Side-chain swaps in an antibody Fv against Yersinia enterocolitica YihA

The starting design was an antibody Fv modelled against a largely helical surface of YihA from Yersinia enterocolitica. All structures and binding effects described here were computed, and none was measured experimentally.

Target sequence, possibly one domain of the protein: MGSLARQGGEQSRRLERVLDKQSWRVCPQVRVADIVRISTHWKTNSREWWQLFRLVSQWHCDVVITHRKTGQIVAAVELDDRTHQAKHRQRRDLVLEEVLRQANIPLLRGENEVALVESVAAHVKDVQTC

Starting design: VH: QVQLQQSGPGLVKPSGTLSLTCAVSGASSDENYLGSWVRQSPGRGLEWIGGISHSGSTNYSPSLKSRVTMSVDQPKNQFSLHLTSVTAADTAVYYCARLDESGEYWGQGTLVTVSS VL: DIQLTQSPSSLSVSVGDRVTITCRASQASEFGLAWYQQKPGKAPKLLLYALDFLESGVPSRFSGSGSGTDFTLTISSLQPEDFATYYCQHTNGLSFFGGGTKVEIK

Here is the predicted structure of the unmutated complex.
């Protein structure tokens, strides 16, 4: 089952080369359930949110970025494949986006690997200066 | 309207491979879902074996993961369980289940006996 | 791994009784706690998920409660169709079931 980590592993390595390793941890292939568990806000989420969450909880995000000192998740990262923009892919994207939005987990996504890495780098810089 | 029909041999020899398939009707093969396998033997209650998403992403029970694989056949709207190196301890009723946006659905159960 | 311990293992009760079943987890589990009902020869049926949300079609006499590691399923007034075995479940990507509690007619 090495195929699950192929693209996420490459994206993880790209991010590790760009981000300050003293501040940020790059975690490949993280289950949505584990992402949400770290968020303390899930206890107030609605019945409707929990119904969507049950569906996606065992999915994996390509990369999650955490702050090394606090352990807080600062971003989930998804590299979109252009060939996977079918209708069912769009529905998957909407469900995942809403689940993470209500859990206050920023989701950064895109089709371009370089642009996505730049977007993540800018995001963590913004988090660091707040 | 969603129905799960299980198929596969009910008798498996020790050291062999248990193989079961769950065929889904009344739902699109293109929908997001989580398929699961659960087994039950008399003295153990319910035991989760693992789950597989419509895209093939898997999570397996830590106690079984060295012997378990699961797969999806999206064109046939099916997902399958393979458990290797079986012993009498694997004799159980095996259930498949599916969770999608409309709800949670269960197969009818299949008794699999491991016996020489 | 999370271990779930249910108690009691069985109950003898009468129609109309208030029934309480407990589930204790080896670590904090309210996040993904669910309850299932199973009748002989049938697949399990989801009753409650995420601690206390009722699945569609489940009567309101079923309720869930608890926090941290200690959880309770309550049936406020037992009906004849409620004689069954009940399981708690934790799920967070991996899934674990409790040992079950059989509710029998007295």
């Amino acid at each position: 089952m090495g195929s699950l980590a192929r693209q996420g592993g490459e994206q993880s390595r790209r991010l590790e080369r760009v981000l300050d390793k003293q501040s940020w941890r790059v975690c490949p292939q993280v289950r949505v359930a584990d992402i949400v568990r770290i968020s303390t806000h899930w206890k107030t989420n609605s019945r409707e949110w929990w119904q969507l969450f049950r569906l996606v909880s065992q999915w994996h995000c390509d990369v999650v970025i955490t702050h090394r000192k606090t352990g807080q998740i600062v971003a989930a990262v998804e590299l979109d494949d252009r060939t996977h923009q079918a209708k069912h892919r769009q529905r998957r994207d909407l469900v995942l986006e809403e689940v993470l939005r209500q859990a206050n987990i920023p989701l950064l996504r895109g089709e371009n690997e370089v642009a996505l890495v730049e977007s993540v780098a800018a995001h963590v810089k913004d988090v660091q200066t707040c | 309207q969603v129905q799960l029909q299980q198929s596969g041999p009910g008798l498996v020899k020790p050291s062999g491979t248990l193989s079961l398939t769950c065929a889904v009707s009344g739902a699109s093969s293109d929908e997001n879902y989580l398929g699961s396998w659960v087994r039950q033997s008399p003295g153990r209650g319910l035991e989760w074996i693992g789950g597989i998403s419509h895209s093939g992403s898997t999570n397996y029970s830590p106690s079984l993961k060295s012997r378990v694989t699961m797969s999806v056949d999206q064109p046939k709207n099916q997902f399958s369980l393979h458990l290797t190196s079986v012993t009498a301890a694997d004799t159980a009723v095996y259930y498949c289940a599916r969770l999608d946006e409309s709800g949670e659905y269960w197969g009818q159960g299949t008794l699999v006996t491991v016996s020489s | 791994d999370i271990q779930l311990t249910q108690s009691p293992s069985s109950l003898s009760v009468s129609v109309g009784d208030r029934v309480t079943i407990t589930c204790r987890a080896s670590q904090a589990s309210e996040f993904g706690l669910a309850w299932y009902q199973q009748k002989p020869g049938k697949a399990p049926k989801l009753l409650l998920y995420a601690l206390d949300f009722l699945e569609s079609g489940v009567p309101s006499r079923f309720s869930g409660s608890g926090s941290g590691t200690d959880f309770t399923l309550t049936i406020s007034s037992l009906q004849p169709e409620d004689f069954a075995t009940y399981y708690c479940q934790h799920t967070n990507g991996l899934s674990f079931f409790g040992g079950g509690t059989k509710v029998e007619i007295k």

Numbering runs sequentially along each chain. Antibody residues are marked heavy or light, and unmarked residues belong to the target.

Light Phe31 lay against Val36, Arg37, Trp42, Trp50 and Phe53, while light Tyr49, Ala50 and Phe53 gathered around Trp50. Heavy Glu104 and light Glu55 formed salt bridges with Arg54. The heavy chain also covered Leu55, Gln58 and Trp59, reaching as far as Arg92.

1. Leucine in place of heavy Asn32, in CDR-H1, was predicted to strengthen binding. Asparagine had touched Trp59 and Arg92; leucine also reached His88, Arg91 and Val95. A nonpolar side chain probably suited this patch of rings, valine and arginine stems. Heavy Glu101 gained a salt bridge with Arg91, although light Tyr49 lost its hydrogen bond to Gln51. The swap was carried forward.

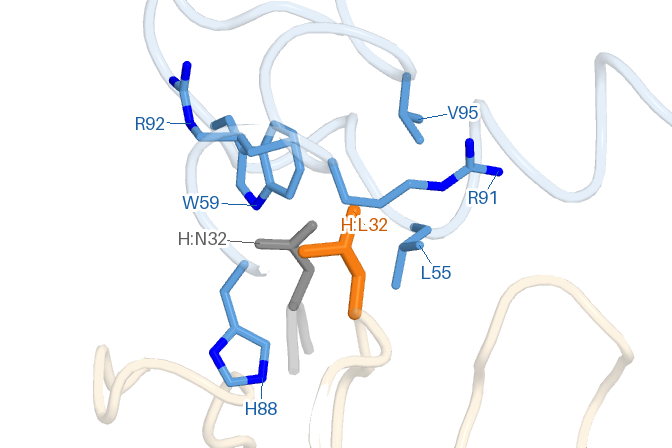
Leucine in place of heavy Asn32 near Trp59, His88, Arg91, Arg92 and Val95, with the old side chain gray, the new one orange and target residues blue. Throughout, dashed lines are the polar contacts of just the one model drawn; the text follows the consensus of the predictions, so the two can differ.

2. With leucine in place of heavy Glu101 and phenylalanine in place of light Asn92, the modelled interface deteriorated. The phenylalanine lay against Ala33, Arg37, Trp50 and Phe53, but that position's backbone hydrogen bond to Arg31 disappeared. So did the salt bridges from heavy Glu101 to Arg91 and light Glu30 to Arg37. The added nonpolar contact apparently could not repay these losses.

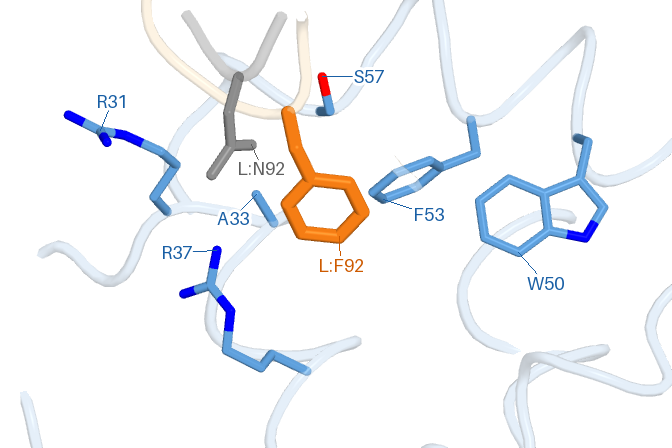
Phenylalanine in place of light Asn92, with Arg31, Ala33, Arg37, Trp50 and Phe53.

3. Alanine in place of heavy Glu104, together with asparagine in place of light Glu30, was predicted to destabilize the complex. The glutamates had paired with Arg54 and Arg37, respectively. In a shifted pose, alanine found no lasting contact and asparagine touched His41. Removing negative charge opposite arginines was a plausible cause, though either swap could have been responsible.

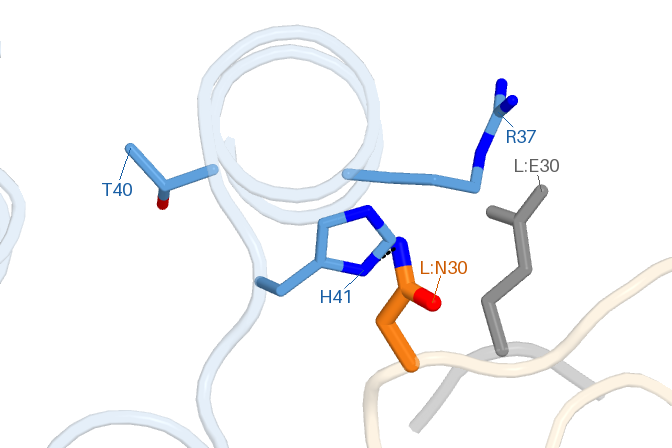
Asparagine in place of light Glu30, with Arg37, Thr40 and His41.

4. Glutamate in place of heavy Asp30 and arginine in place of heavy Leu32 left predicted binding about the same. The antibody nevertheless sat differently. Heavy position 30 lost touch with Lys87, while the arginine lay far from leucine's patch, against Trp50 and Arg37, hydrogen bonding to the latter's backbone. This alternative pose offered no clear advantage, and neither swap was kept.

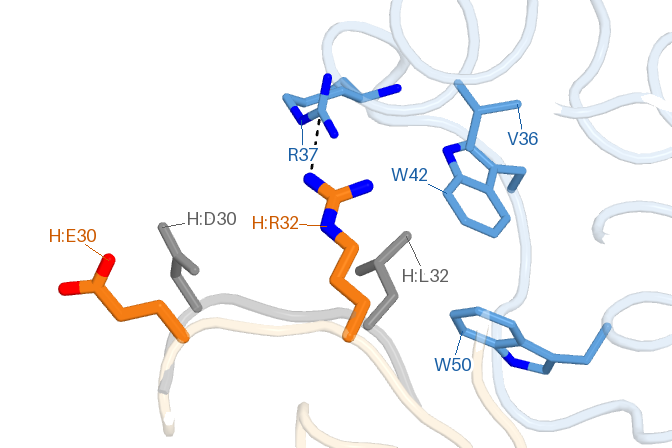
Arginine in place of heavy Leu32 and glutamate in place of heavy Asp30 near Arg37 and Trp50, with the old binder laid onto the new pose.

5. A variant with asparagine in place of heavy Asp30 and isoleucine in place of heavy Tyr33 was predicted to weaken binding. Aspartate had rested against Lys87, and tyrosine had grazed Leu55. In a different pose, their replacements only brushed Arg37 and Trp50. Such sparse contacts explained little, though the original residues may have helped position CDR-H1.

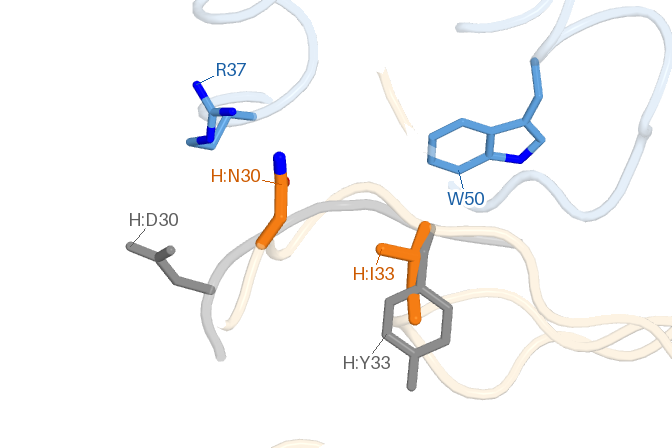
Asparagine in place of heavy Asp30 and isoleucine in place of heavy Tyr33 near Arg37 and Trp50, with the old binder laid onto the new pose.

6. The modelled interface deteriorated with tryptophan in place of light Glu30. The new ring met Trp42, but the packing and salt bridge with Arg37 were gone, and light Phe53 lost contact with Ser46. Because this swap came alone, it suggested that this CDR-L1 position was better served by an acid than by a large aromatic group.

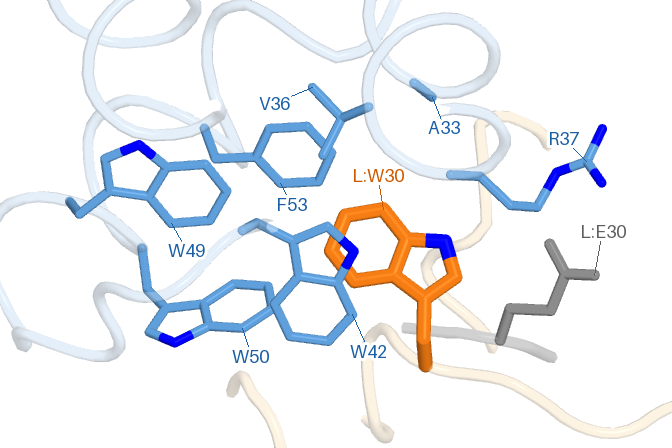
Tryptophan in place of light Glu30, with Arg37, Trp42 and Trp50.

7. Arginine in place of heavy Glu104 and leucine in place of light Asn92 were predicted to destabilize the complex severely. Previously, the glutamate had paired with Arg54 and the asparagine's backbone had bonded to Arg31. No reliable pose emerged, so new contacts could not be assigned. Repulsion between the introduced arginine and Arg54 was one possible explanation.

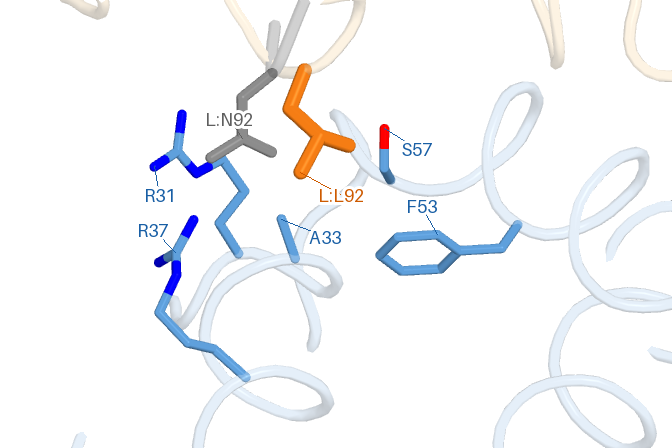
Leucine in place of light Asn92 near Arg31, Ala33 and Arg37, with the variant laid onto the earlier pose.

8. Tryptophan in place of heavy Glu101, combined with glutamate in place of light Tyr49, was predicted to weaken binding greatly. The variant could not be placed with confidence. It gave up both the acid facing Arg91 and a framework ring that had covered Trp50, Gln51 and Arg54. Glutamate was probably a poor substitute for that broad surface, although the bulky tryptophan may also have interfered.

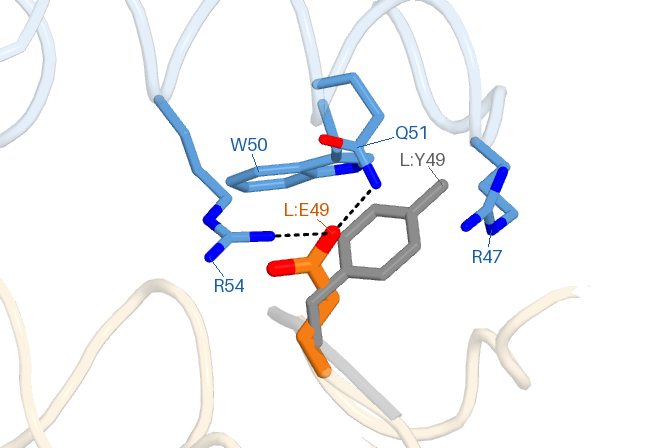
Glutamate in place of light Tyr49, with Arg47, Trp50, Gln51 and Arg54.

9. The modelled interface was essentially no better or worse with tyrosine in place of heavy Leu34 and phenylalanine in place of light Tyr49. Leucine had skimmed Leu55, whereas tyrosine rested on Gln58. Phenylalanine preserved the ring's packing without the hydrogen bond to the Arg47 backbone, suggesting that the ring mattered more than its hydroxyl. Elsewhere, hydrogen bonds to Gln58 and His60 appeared as the Arg37 salt bridge vanished. Neither swap was retained.

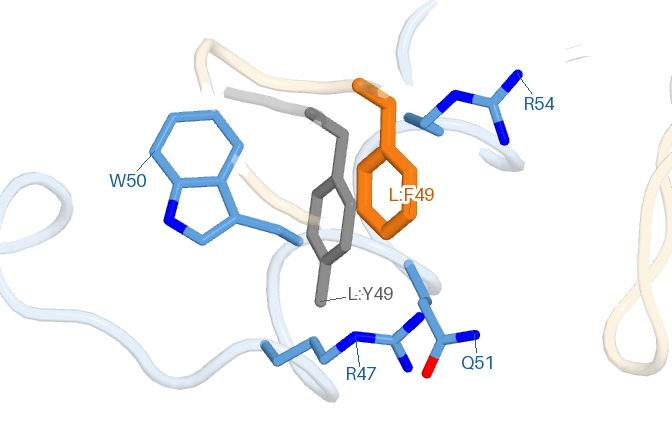
Phenylalanine in place of light Tyr49, with Arg47, Trp50, Gln51 and Arg54.

10. Asparagine in place of light Glu30 and tryptophan in place of light Phe53 were predicted to weaken binding. Tryptophan met Ser46, Arg47 and Trp50 just as phenylalanine had, so its extra size found no new partner. Asparagine still touched Arg37 but could not form a salt bridge, making the lost charge a likely contributor.

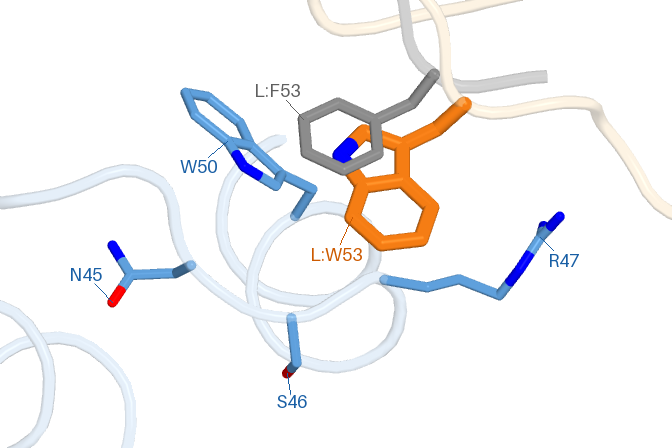
Tryptophan in place of light Phe53, with Ser46, Arg47 and Trp50.

11. Leucine in place of light Phe31 was predicted to destabilize the complex. Phenylalanine had nestled among Ala33, Val36, Arg37, Trp42, Trp50 and Phe53, whereas leucine held no consistent contact. The pose shifted, and neighbouring light Glu30 lost Arg37. Hydrophobicity alone seemed insufficient here: the aromatic cluster probably needed the size and flat face of a ring.

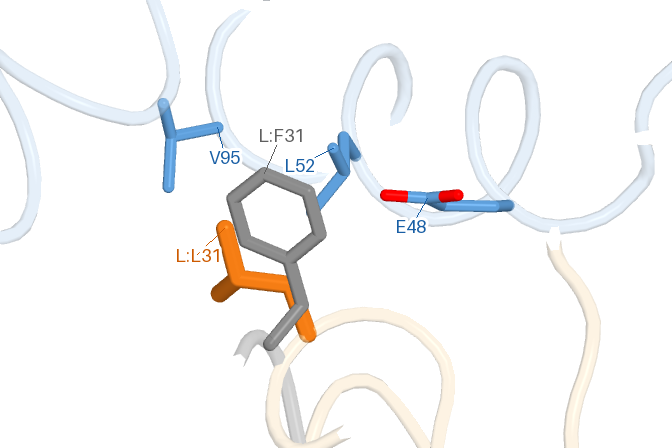
Leucine in place of light Phe31 near Glu48, Leu52 and Val95, with the old binder laid onto the new pose.

12. With arginine in place of heavy Leu32 and valine in place of light Phe31, the modelled interface deteriorated. The pose moved, and both positions left their hydrophobic patches. Arginine lay against Trp42 and Trp50 and bonded to the backbones of Val36 and Arg37, while valine touched only Leu52. Salt bridges to Arg37 and Arg91 were lost. The result was consistent with a need for the ring at light position 31.

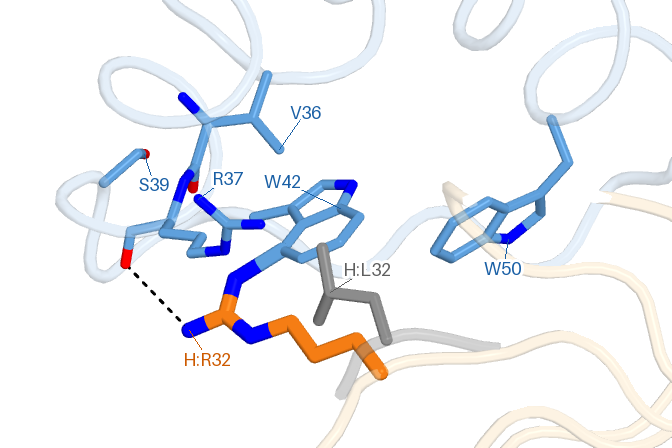
Arginine in place of heavy Leu32 near Val36, Arg37, Trp42 and Trp50, with the old binder laid onto the new pose.

13. Aspartate in place of heavy Leu32 and histidine in place of light Phe53 were predicted to weaken binding sharply. No dependable pose remained to inspect. Leucine had packed around Trp59 and Val95, and phenylalanine against Arg47 and Trp50. Making both positions more polar may have undermined hydrophobic packing on both chains at once.

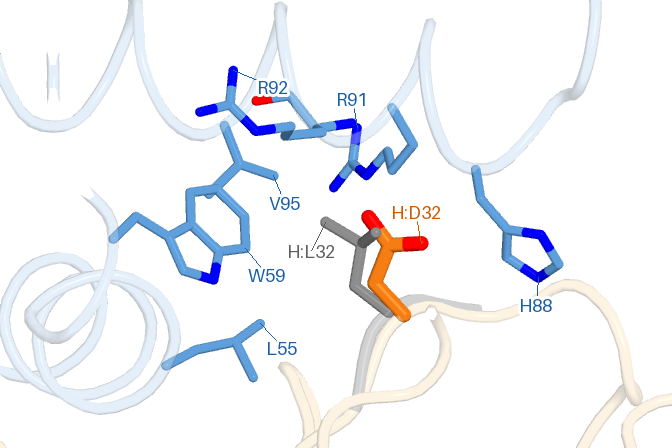
Aspartate in place of heavy Leu32 near Trp59, His88, Arg91, Arg92 and Val95, with the variant laid onto the earlier pose.

14. With threonine in place of heavy Gly103 and serine in place of light Asn92, the modelled interface improved. Serine hydrogen bonded to Arg37, replacing the backbone bond to Arg31. Glycine had grazed Gln51 and threonine merely grazed Arg54, but adjacent heavy Ser102 gained a backbone hydrogen bond to Arg54, perhaps through a change in CDR-H3 shape. Heavy Glu104 lost its salt bridge, which was therefore apparently dispensable. Both swaps joined the best design so far.

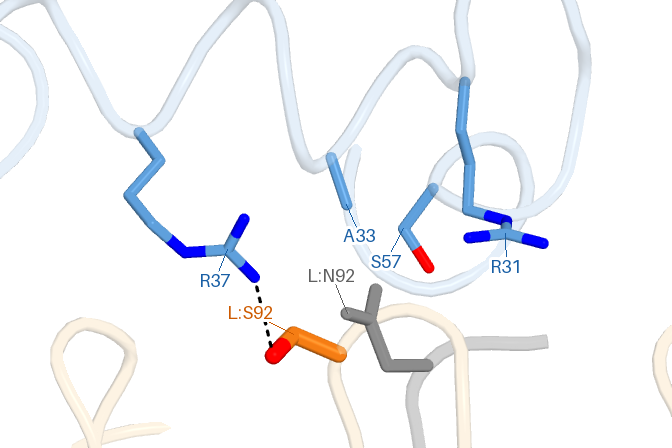
Serine in place of light Asn92, with Arg31, Ala33, Arg37 and Ser57.

15. Tyrosine in place of heavy Asp30 and aspartate in place of light Glu55 were predicted to destabilize the complex. Heavy Asp30 had contacted Lys87 and His88, while tyrosine only brushed His88. The salt bridge from light position 55 to Arg54 disappeared, possibly because aspartate kept the charge but lacked the reach. The pose also shifted, separating light Glu30 from Arg37.

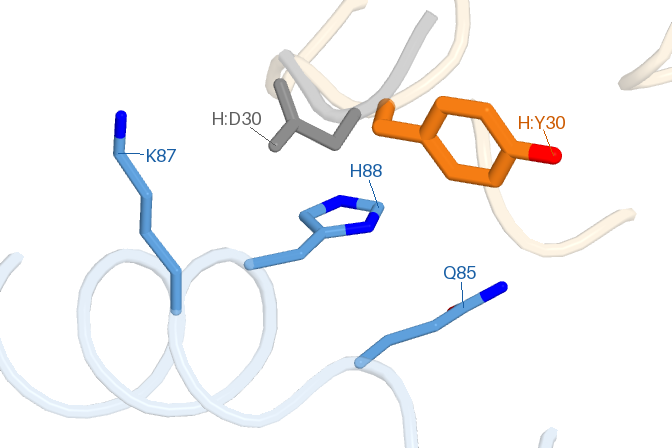
Tyrosine in place of heavy Asp30, with Gln85, Lys87 and His88.

16. Tyrosine in place of heavy Leu34 and aspartate in place of heavy His54 were predicted to strengthen binding. Tyrosine kept the packing that leucine had by then made on Gln58 and added a hydrogen bond. Aspartate exchanged histidine's contact with Trp59 for packing and a hydrogen bond with His88. Heavy Asn59 also bonded to the Gln58 backbone. These polar links probably helped, though neither swap was tested alone. Both were kept.

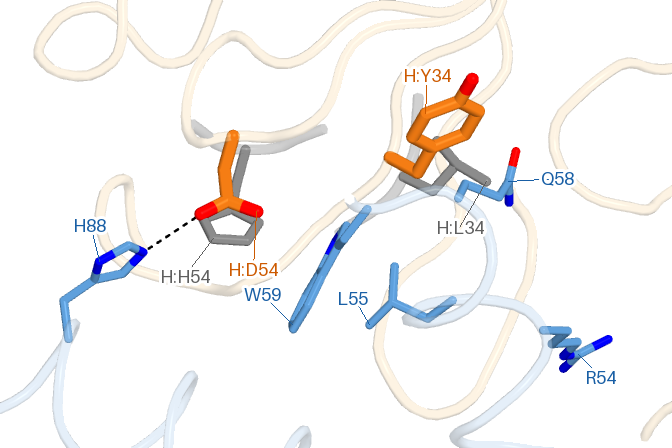
Tyrosine in place of heavy Leu34 and aspartate in place of heavy His54, with Gln58, Trp59 and His88.

This last variant was the best overall, carrying heavy Leu32, Tyr34, Asp54 and Thr103 with light Ser92. It was predicted to bind far better than the starting design, although confidence in its modelled interface was only moderate.

Final design: VH: QVQLQQSGPGLVKPSGTLSLTCAVSGASSDELYYGSWVRQSPGRGLEWIGGISDSGSTNYSPSLKSRVTMSVDQPKNQFSLHLTSVTAADTAVYYCARLDESTEYWGQGTLVTVSS VL: DIQLTQSPSSLSVSVGDRVTITCRASQASEFGLAWYQQKPGKAPKLLLYALDFLESGVPSRFSGSGSGTDFTLTISSLQPEDFATYYCQHTSGLSFFGGGTKVEIK

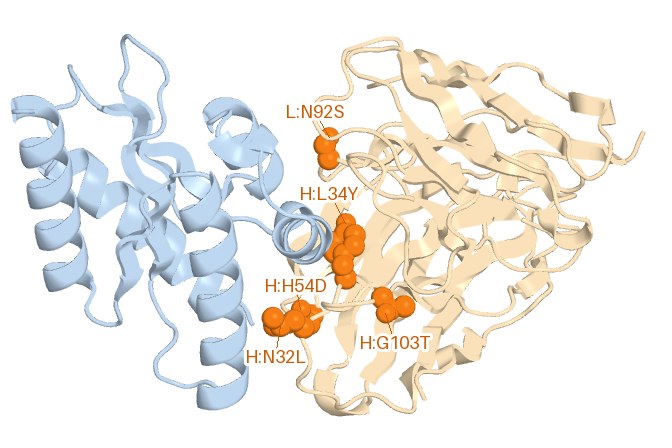
The whole final complex, with the target pale blue, the binder pale orange and side chains that differ from the start as orange spheres.

The predictions favored hydrophobic packing on both chains. Light position 31 called for phenylalanine against Trp42, Trp50 and Phe53, supported by aromatic rings at light 49 and 53 around Trp50. Heavy position 32 did best with leucine against Trp59, Val95 and the nearby arginine stems.

Around these patches, the models favored glutamates at light 30, light 55 and heavy 101, facing Arg37, Arg54 and Arg91, respectively. Hydrogen bonds completed the interface, from light Ser92 to Arg37, heavy Tyr34 to Gln58 and heavy Asp54 to His88. Apart from heavy Leu32, light Phe31 and light Glu30, these preferences rested on paired swaps and were less certain. The predictions argued against shrinking light Phe31, trading the arginine-facing glutamates for bulky or positive groups, and putting acids into the hydrophobic patches.